Student: The target is ribonuclease H from Neognathae: MIRKLESQGVVSKARSPFNSPIWPVRKSSGEWRLTVDYRALNEVTPPLSAAVPDMLELQYELESKAAKWYATIDIANAFFSIPLAAECRAQFAFTWKGIQYTWNRLPQGWKHSPTICHGLIQTALEKGEAPEHLQYIDDIIVWGNTAGEVLEKGEKIIQILLKAGFAISEVK

The starting minibinder is: SKRRILISIMVRIVYLKHAIYATEAEIGDTKPGSDIWKRLIVLLEELEDELAYMKNALDEFYANQ

Co-folded model of the target and the binder:
């Protein structure tokens, strides 16, 4: 797992005065999940507002569109597509098998990663003048009254995201 | 209606992704190995399984159009 992340440029070997403990956990599938103990880092990081969607408001908003066609756009590896600022990387250091690494990309499982991701994607879509959409972190929903309208809106949004450096996993 | 079913599936997928991210954050703020930490790990796996199920339900919805 760590070798794959290093080969992808997501982590790099480092020397840092900081270190967050890691705890690998085996999934029921037999695959390993890497968990990081961010308690110490979290104590010195100012809080960001948590975006917790109200399910009734989301459903109401979508139903109010009165559209016949909907599509979702799923961004591939959205967090790992976002560079962590170089001056911050030392704070995210961890040790694996005696070797210290830092994250080069927005780490999975850190409490602010979703909020940072949402804001960066939102900014990219605003800069590109994306058609009307709803965004929730790395999911984007578009709608219209014809399939062609939804396809056109989706294509515009995909081009904006690709230009900003994101990859698309699924369009449904 | 078909539209209401579609919206329900999409809303559930969004909810599950946010719940997964929140659960991951809580795991990172909890003492590893504690009873609460272990429960959060189980919850995370359950949320991931339900997300996969709902994504397949969306595929099946479109396949039946």
């Amino acid at each position: 797992m760590i070798r794959k992340l290093e080969s992808q440029g997501v982590v790099s070997k480092a020397r840092s005065p900081f270190n967050s403990p890691i705890w690998p956990v085996r999934k029921s599938s037999g695959e390993w999940r890497l968990t990081v103990d961010y308690r110490a880092l979290n104590e010195v990081t100012p809080p960001l507002s948590a975006a917790v969607p109200d399910m009734l408001e989301l459903q109401y908003e979508l139903e109010s569109k009165a559209a016949k066609w909907y599509a979702t756009i799923d961004i591939a590896n959205a967090f790992f597509s976002i560079p962590l600022a170089a001056e911050c990387r030392a704070q995210f250091a961890f040790t694996w098998k005696g070797i210290q690494y830092t994250w080069n990309r927005l780490p999975q499982g850190w409490k602010h990663s979703p909020t940072i991701c949402h804001g960066l994607i939102q900014t990219a879509l605003e800069k590109g003048e994306a058609p009307e959409h709803l965004q929730y972190i790395d999911d984007i929903i578009v709608w219209g009254n014809t399939a062609g309208e939804v396809l056109e809106k989706g294509e515009k949004i995909i081009q904006i995201l690709l230009k900003a450096g994101f990859a698309i996993s699924e369009v449904k | 209606s078909k539209r209401r079913i579609l919206i329900s599936i999409m809303v559930r997928i969004v909810y599950l992704k946010h719940a997964i991210y929140a659960t991951e954050a809580e795991i990172g703020d909890t003492k590893p190995g504690s009873d609460i930490w272990k429960r959060l790990i189980v919850l995370l796996e359950e949320l991931e399984d339900e997300l996969a199920y709902m994504k397949n339900a969306l595929d099946e919805f479109y396949a039946n159009q």

All structures and binding effects discussed here are computed, with none measured.

What does Met10Ile do in the binder's first helix?

Tutor: It ranks about level with the starting design, which stays the baseline. Isoleucine keeps methionine's contacts with the target's Thr72 and Ile141 but loses Tyr70.

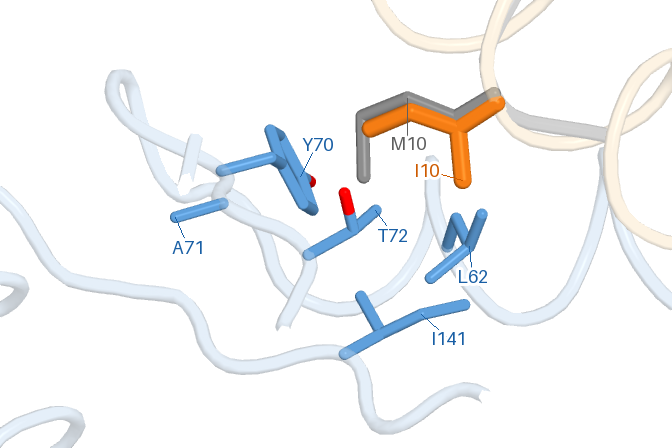
Met10Ile, with the old side chain gray, the new one orange, and target residues including Tyr70, Thr72 and Ile141 blue. These views use one predicted model apiece and draw its polar contacts as dashes; a bond that most other predictions lack is treated as absent in the text.

Student: What about His18Ser+Gly28Trp+Leu58Tyr?

Tutor: This variant outperforms the baseline in silico and replaces it. In the first helix, position 18 trades the target's Tyr136 for Val52 and Pro53. Trp28 keeps glycine's backbone hydrogen bond to target Tyr38, loses the one to Arg39, and spreads across a patch including Thr35, Val36, Trp103 and Pro107. In the second helix, Tyr58 still touches target Lys172 and adds a hydrogen bond to its backbone. Burying tryptophan's broad ring plausibly helps, but the mutations share the credit.

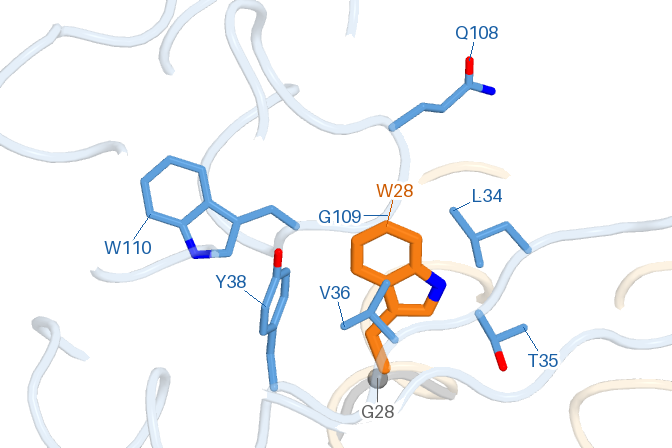
Gly28Trp beside target Thr35, Val36, Tyr38 and Gln108.

Student: And Glu45Asp, in the second helix?

Tutor: It is predicted to be harmless, though no gain, so the baseline stands. The shorter acid exchanges hydrogen bonds with the target's Ser28 for a salt bridge with Arg33, perhaps an even trade.

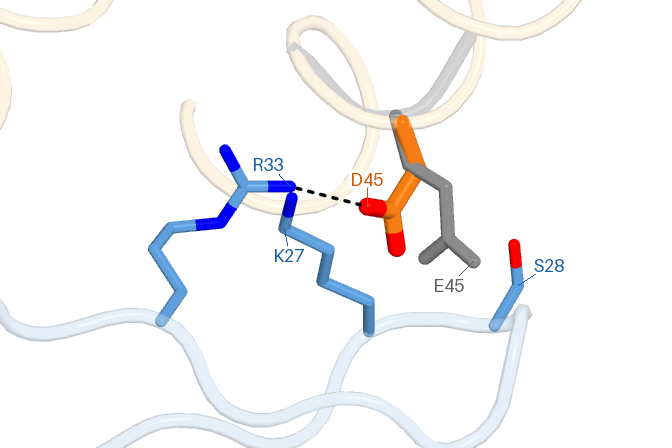
Glu45Asp with target Lys27, Ser28 and Arg33.

Student: How does Ile13Lys fare?

Tutor: It scores below the baseline. Isoleucine only grazes the target's Asp139, whereas lysine hydrogen-bonds to Thr72 and pairs with Asp74. Those gains don't explain the result, though binder Lys17 and Lys55 already engage Asp74, so more positive charge may be unwelcome.

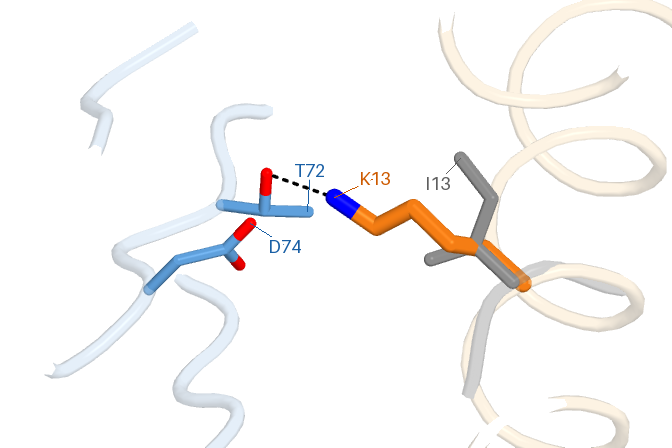
Ile13Lys with target Thr72 and Asp74.

Student: What does Met10Ile do on the current baseline?

Tutor: Here it ranks better and is carried forward. Isoleucine gives up the target's Ala71 but keeps Tyr70, Thr72 and Ile141, while binder Arg3 and Tyr58 gain hydrogen bonds to the target backbone. Since this mutation was neutral earlier, its value seems to depend on its surroundings.

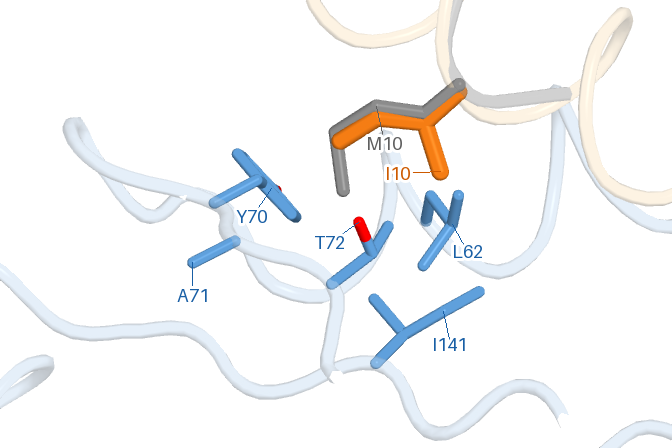
Met10Ile with target Tyr70, Ala71, Thr72 and Ile141.

Student: What happens with Arg3Trp+Tyr21Thr+Glu45His?

Tutor: The variant ranks far worse, and no reliable bound arrangement emerges. In the baseline, Arg3 contacts the target's Glu63 and Tyr70, and Glu45 hydrogen-bonds to Ser28. Binder Tyr21 nestles against target Phe79, Pro114 and Ile137 and hydrogen-bonds to Asp138. Threonine could hardly fill that space, but blame can't be assigned to one mutation.

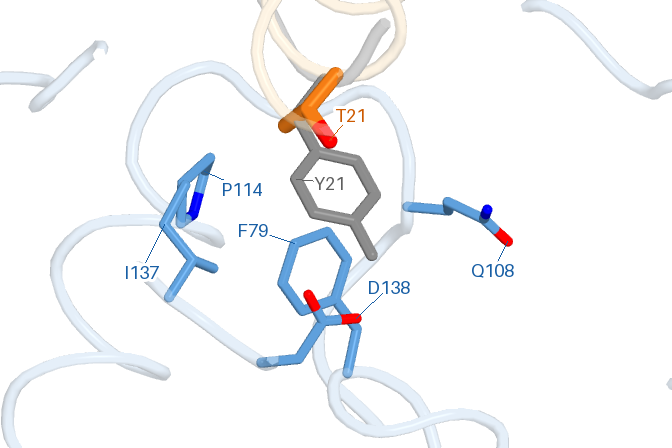
Tyr21Thr with target Phe79, Pro114, Ile137 and Asp138.

Student: And Tyr58His?

Tutor: It underperforms in silico. Histidine still touches the target's Lys172 but loses tyrosine's hydrogen bonds to the backbone of Thr72 and Lys172, probably for lack of reach. The salt bridge from binder Lys55 to target Asp74 also goes.

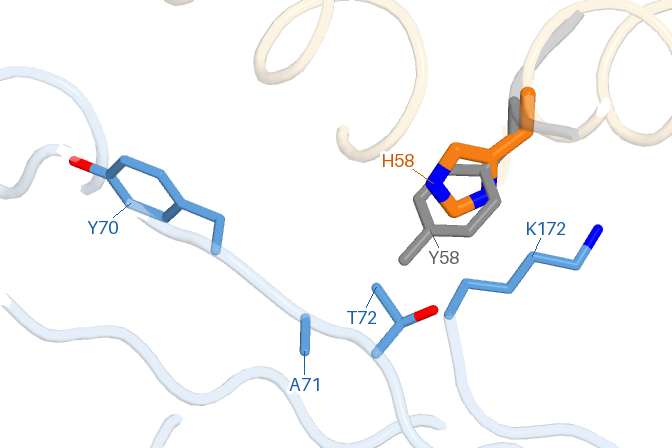
Tyr58His with target Thr72 and Lys172.

Student: What about Tyr62Arg, near the binder's C-terminus?

Tutor: It scores above the baseline and takes its place. Arginine keeps the hydrogen bond to the backbone of target Tyr70 but loses the contact with Trp69. Some contacts elsewhere disappear too, so the modelled interface doesn't explain the gain.

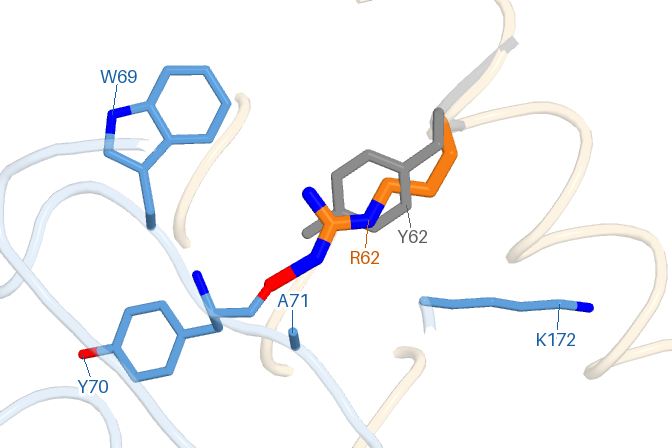
Tyr62Arg with target Trp69, Tyr70 and Lys172.

Student: How does Ala25Phe do, late in the first helix?

Tutor: It is predicted to be harmful. Both side chains touch the target's Lys111, but with phenylalanine, binder Glu24 and Trp28 lose hold of target Gln108. The ring may push the binder away from that loop.

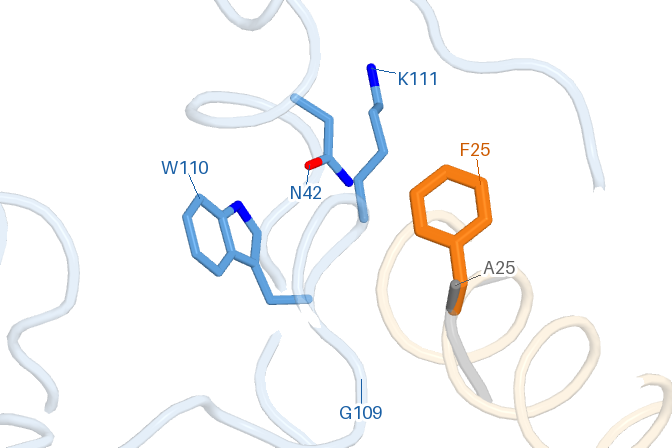
Ala25Phe with target Gly109, Trp110 and Lys111.

Student: And Ile10Asn?

Tutor: That scores far below the baseline. Isoleucine rests against the target's Thr72 and Ile141, whereas asparagine only brushes Thr72. Binder Ile7 and Val11 also lose contacts. A polar amide probably suits this largely nonpolar spot poorly, as it would shed water without finding good hydrogen-bond partners.

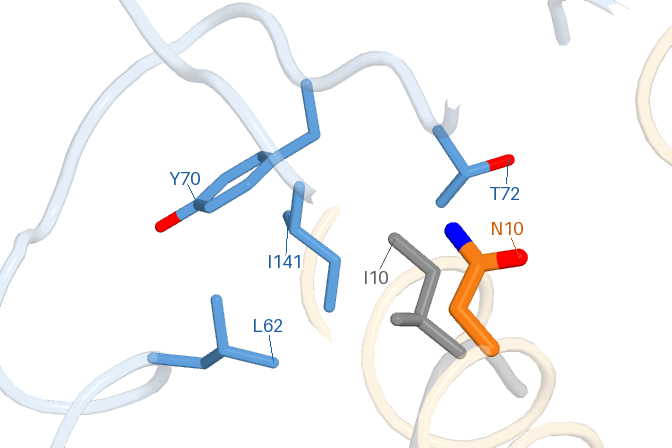
Ile10Asn with target Leu62, Tyr70, Thr72 and Ile141.

Student: What does Ser8Ala do?

Tutor: The ranking is essentially unchanged, and Ser8 stays. Either side chain only skims the target's Gln59, so the hydroxyl appears to contribute little.

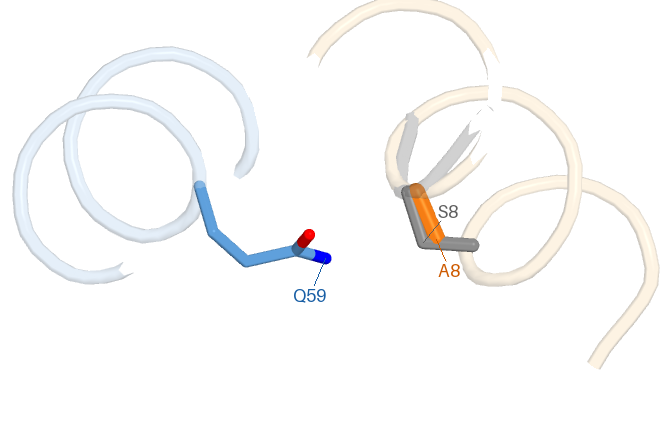
Ser8Ala beside target Gln59.

Student: How about Ile10Tyr+Glu24Gln+Leu44Phe?

Tutor: Together they rank worse. Tyr10 keeps the target's Thr72 and Ile141 and adds Leu62, while Phe44 lies against Arg33 as leucine does. Gln24 loses glutamate's hydrogen bond to target Gln108. That loss or crowding from the rings could be responsible.

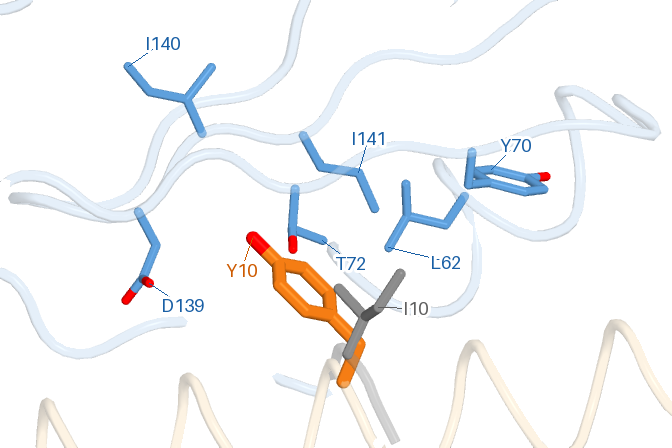
Ile10Tyr with target Leu62, Thr72 and Ile141.

Student: And Ser18Asp+Thr30Ser+Leu44Gln?

Tutor: This combination underperforms in silico. Asp18 leaves the target's Val52 and Pro53 to hydrogen-bond with Tyr136, and Gln44 swaps contact with Arg33 for a hydrogen bond to Lys27. Position 30, in the binder's loop, stays peripheral. The new polar bonds may not repay the lost packing, and binder Glu24 also loses its bond to target Gln108.

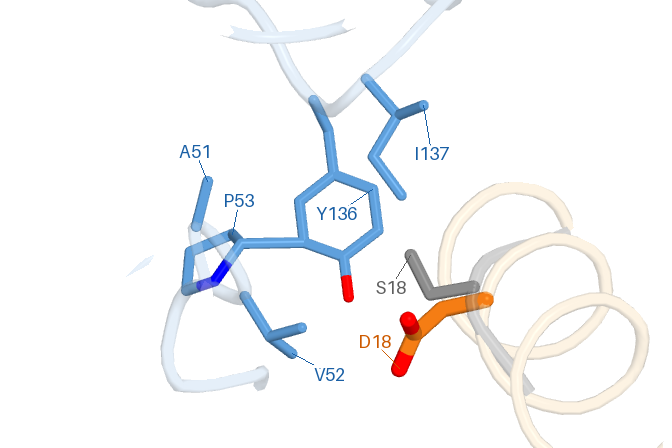
Ser18Asp with target Val52, Pro53 and Tyr136.

Student: What about Ile13Val?

Tutor: It is predicted to be neutral and isn't adopted. Neither side chain makes lasting contact with the target, so trimming a carbon probably matters little.

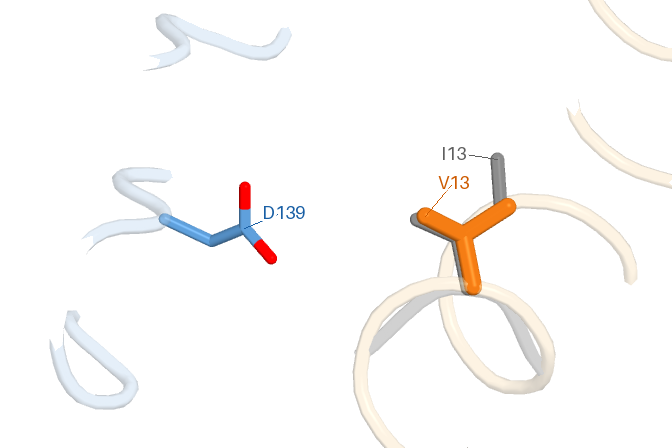
Ile13Val near target Asp139.

Student: What happens with Arg4Lys+Trp28Gly+Arg62Tyr?

Tutor: The variant falls far below the baseline in the predictions. Lys4 still touches the target's Glu63 but loses arginine's salt bridge. Gly28 hydrogen-bonds to the backbone of target Tyr38 and Arg39 but vacates tryptophan's patch. Tyr62 regains target Trp69, yet reverses a mutation predicted to help. Losing tryptophan's packing is a likely contributor, though it isn't isolated.

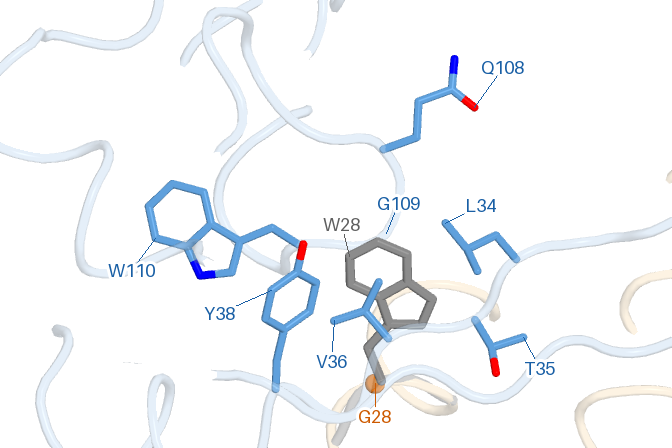
Trp28Gly with target Thr35, Val36, Tyr38 and Gln108.

Student: And Ala25Tyr?

Tutor: It ranks worse. Like phenylalanine, tyrosine keeps alanine's contact with the target's Lys111 while binder Glu24 and Trp28 lose Gln108. The repeated pattern suggests there is too little room for a ring.

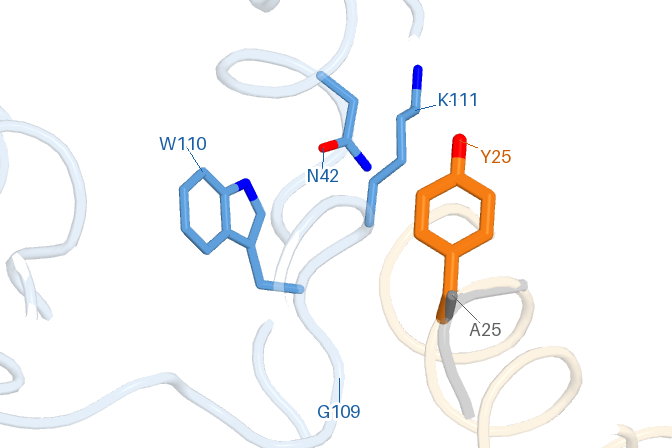
Ala25Tyr with target Gly109, Trp110 and Lys111.

Student: How does Val11Pro+Asp29Asn+Thr30Lys fare?

Tutor: The set is predicted to be harmful. Pro11 keeps valine's contacts with the target's Met55, Leu58 and Gln59 and adds Leu62. Asn29 preserves the hydrogen bond to target Asn42, and Lys30 stays peripheral. Binder Lys55 loses its salt bridge to target Asp74. Proline lacks the backbone NH a helix needs, so strain is a plausible, unproven cause.

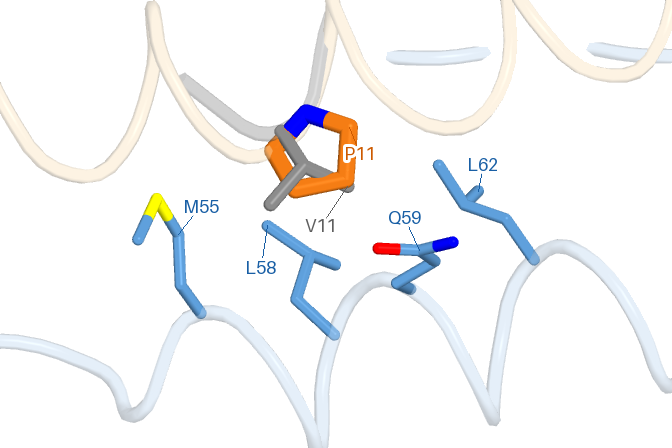
Val11Pro with target Met55, Leu58, Gln59 and Leu62.

Student: What about Lys17Tyr+Leu44Asp+Glu48Asp?

Tutor: It ranks far worse, and the complex can't be modelled with confidence. In the baseline, Lys17 pairs with the target's Asp74, Asp138 and Asp139, while Leu44 leans on Arg33 and Glu48 forms a salt bridge with it. Tyrosine can't offset that acidic cluster's charge, and the aspartates may be too short or too polar, but their separate effects are unknown.

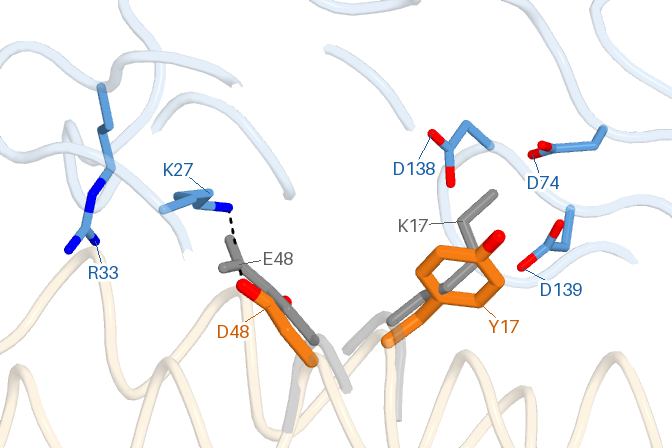
Lys17Tyr and Glu48Asp with target Arg33, Asp74, Asp138 and Asp139.

Student: Which design is best overall?

Tutor: The one carrying Met10Ile+His18Ser+Gly28Trp+Leu58Tyr+Tyr62Arg. It ranks far better than the start, and its interface is predicted with confidence.

Its sequence is: SKRRILISIIVRIVYLKSAIYATEAEIWDTKPGSDIWKRLIVLLEELEDELAYMKNAYDEFRANQ

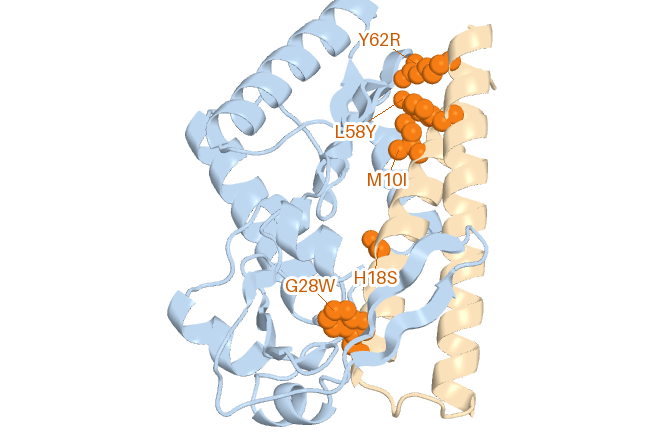
The final complex, with the target pale blue, the binder pale orange and the side chains that differ from the start as orange spheres.

Student: What does this target want from a binder?

Tutor: The predictions favor a first helix with nonpolar side chains at 7, 10, 11 and 14, facing the target's Leu58, Leu62, Tyr70 and Ile141, with isoleucine preferred at 10. Small Ala25 leaves binder Glu24 able to reach target Gln108. The best design also places Lys17 at the target's aspartate cluster, Tyr21 against Phe79 and Pro114, and Trp28 across the patch around Val36, though those positions only changed in combinations.

In the second helix, the predictions favor tyrosine over histidine at 58 and arginine over tyrosine at 62, both hydrogen-bonding to the target backbone. Binder Leu44 and Glu48 meet target Arg33, and Lys55 pairs with Asp74. Conservative swaps at 8, 13 and 45 appear tolerated.

The modelled results argue against asparagine at 10, lysine at 13, aromatic rings at 25 and, less certainly, proline within the first helix.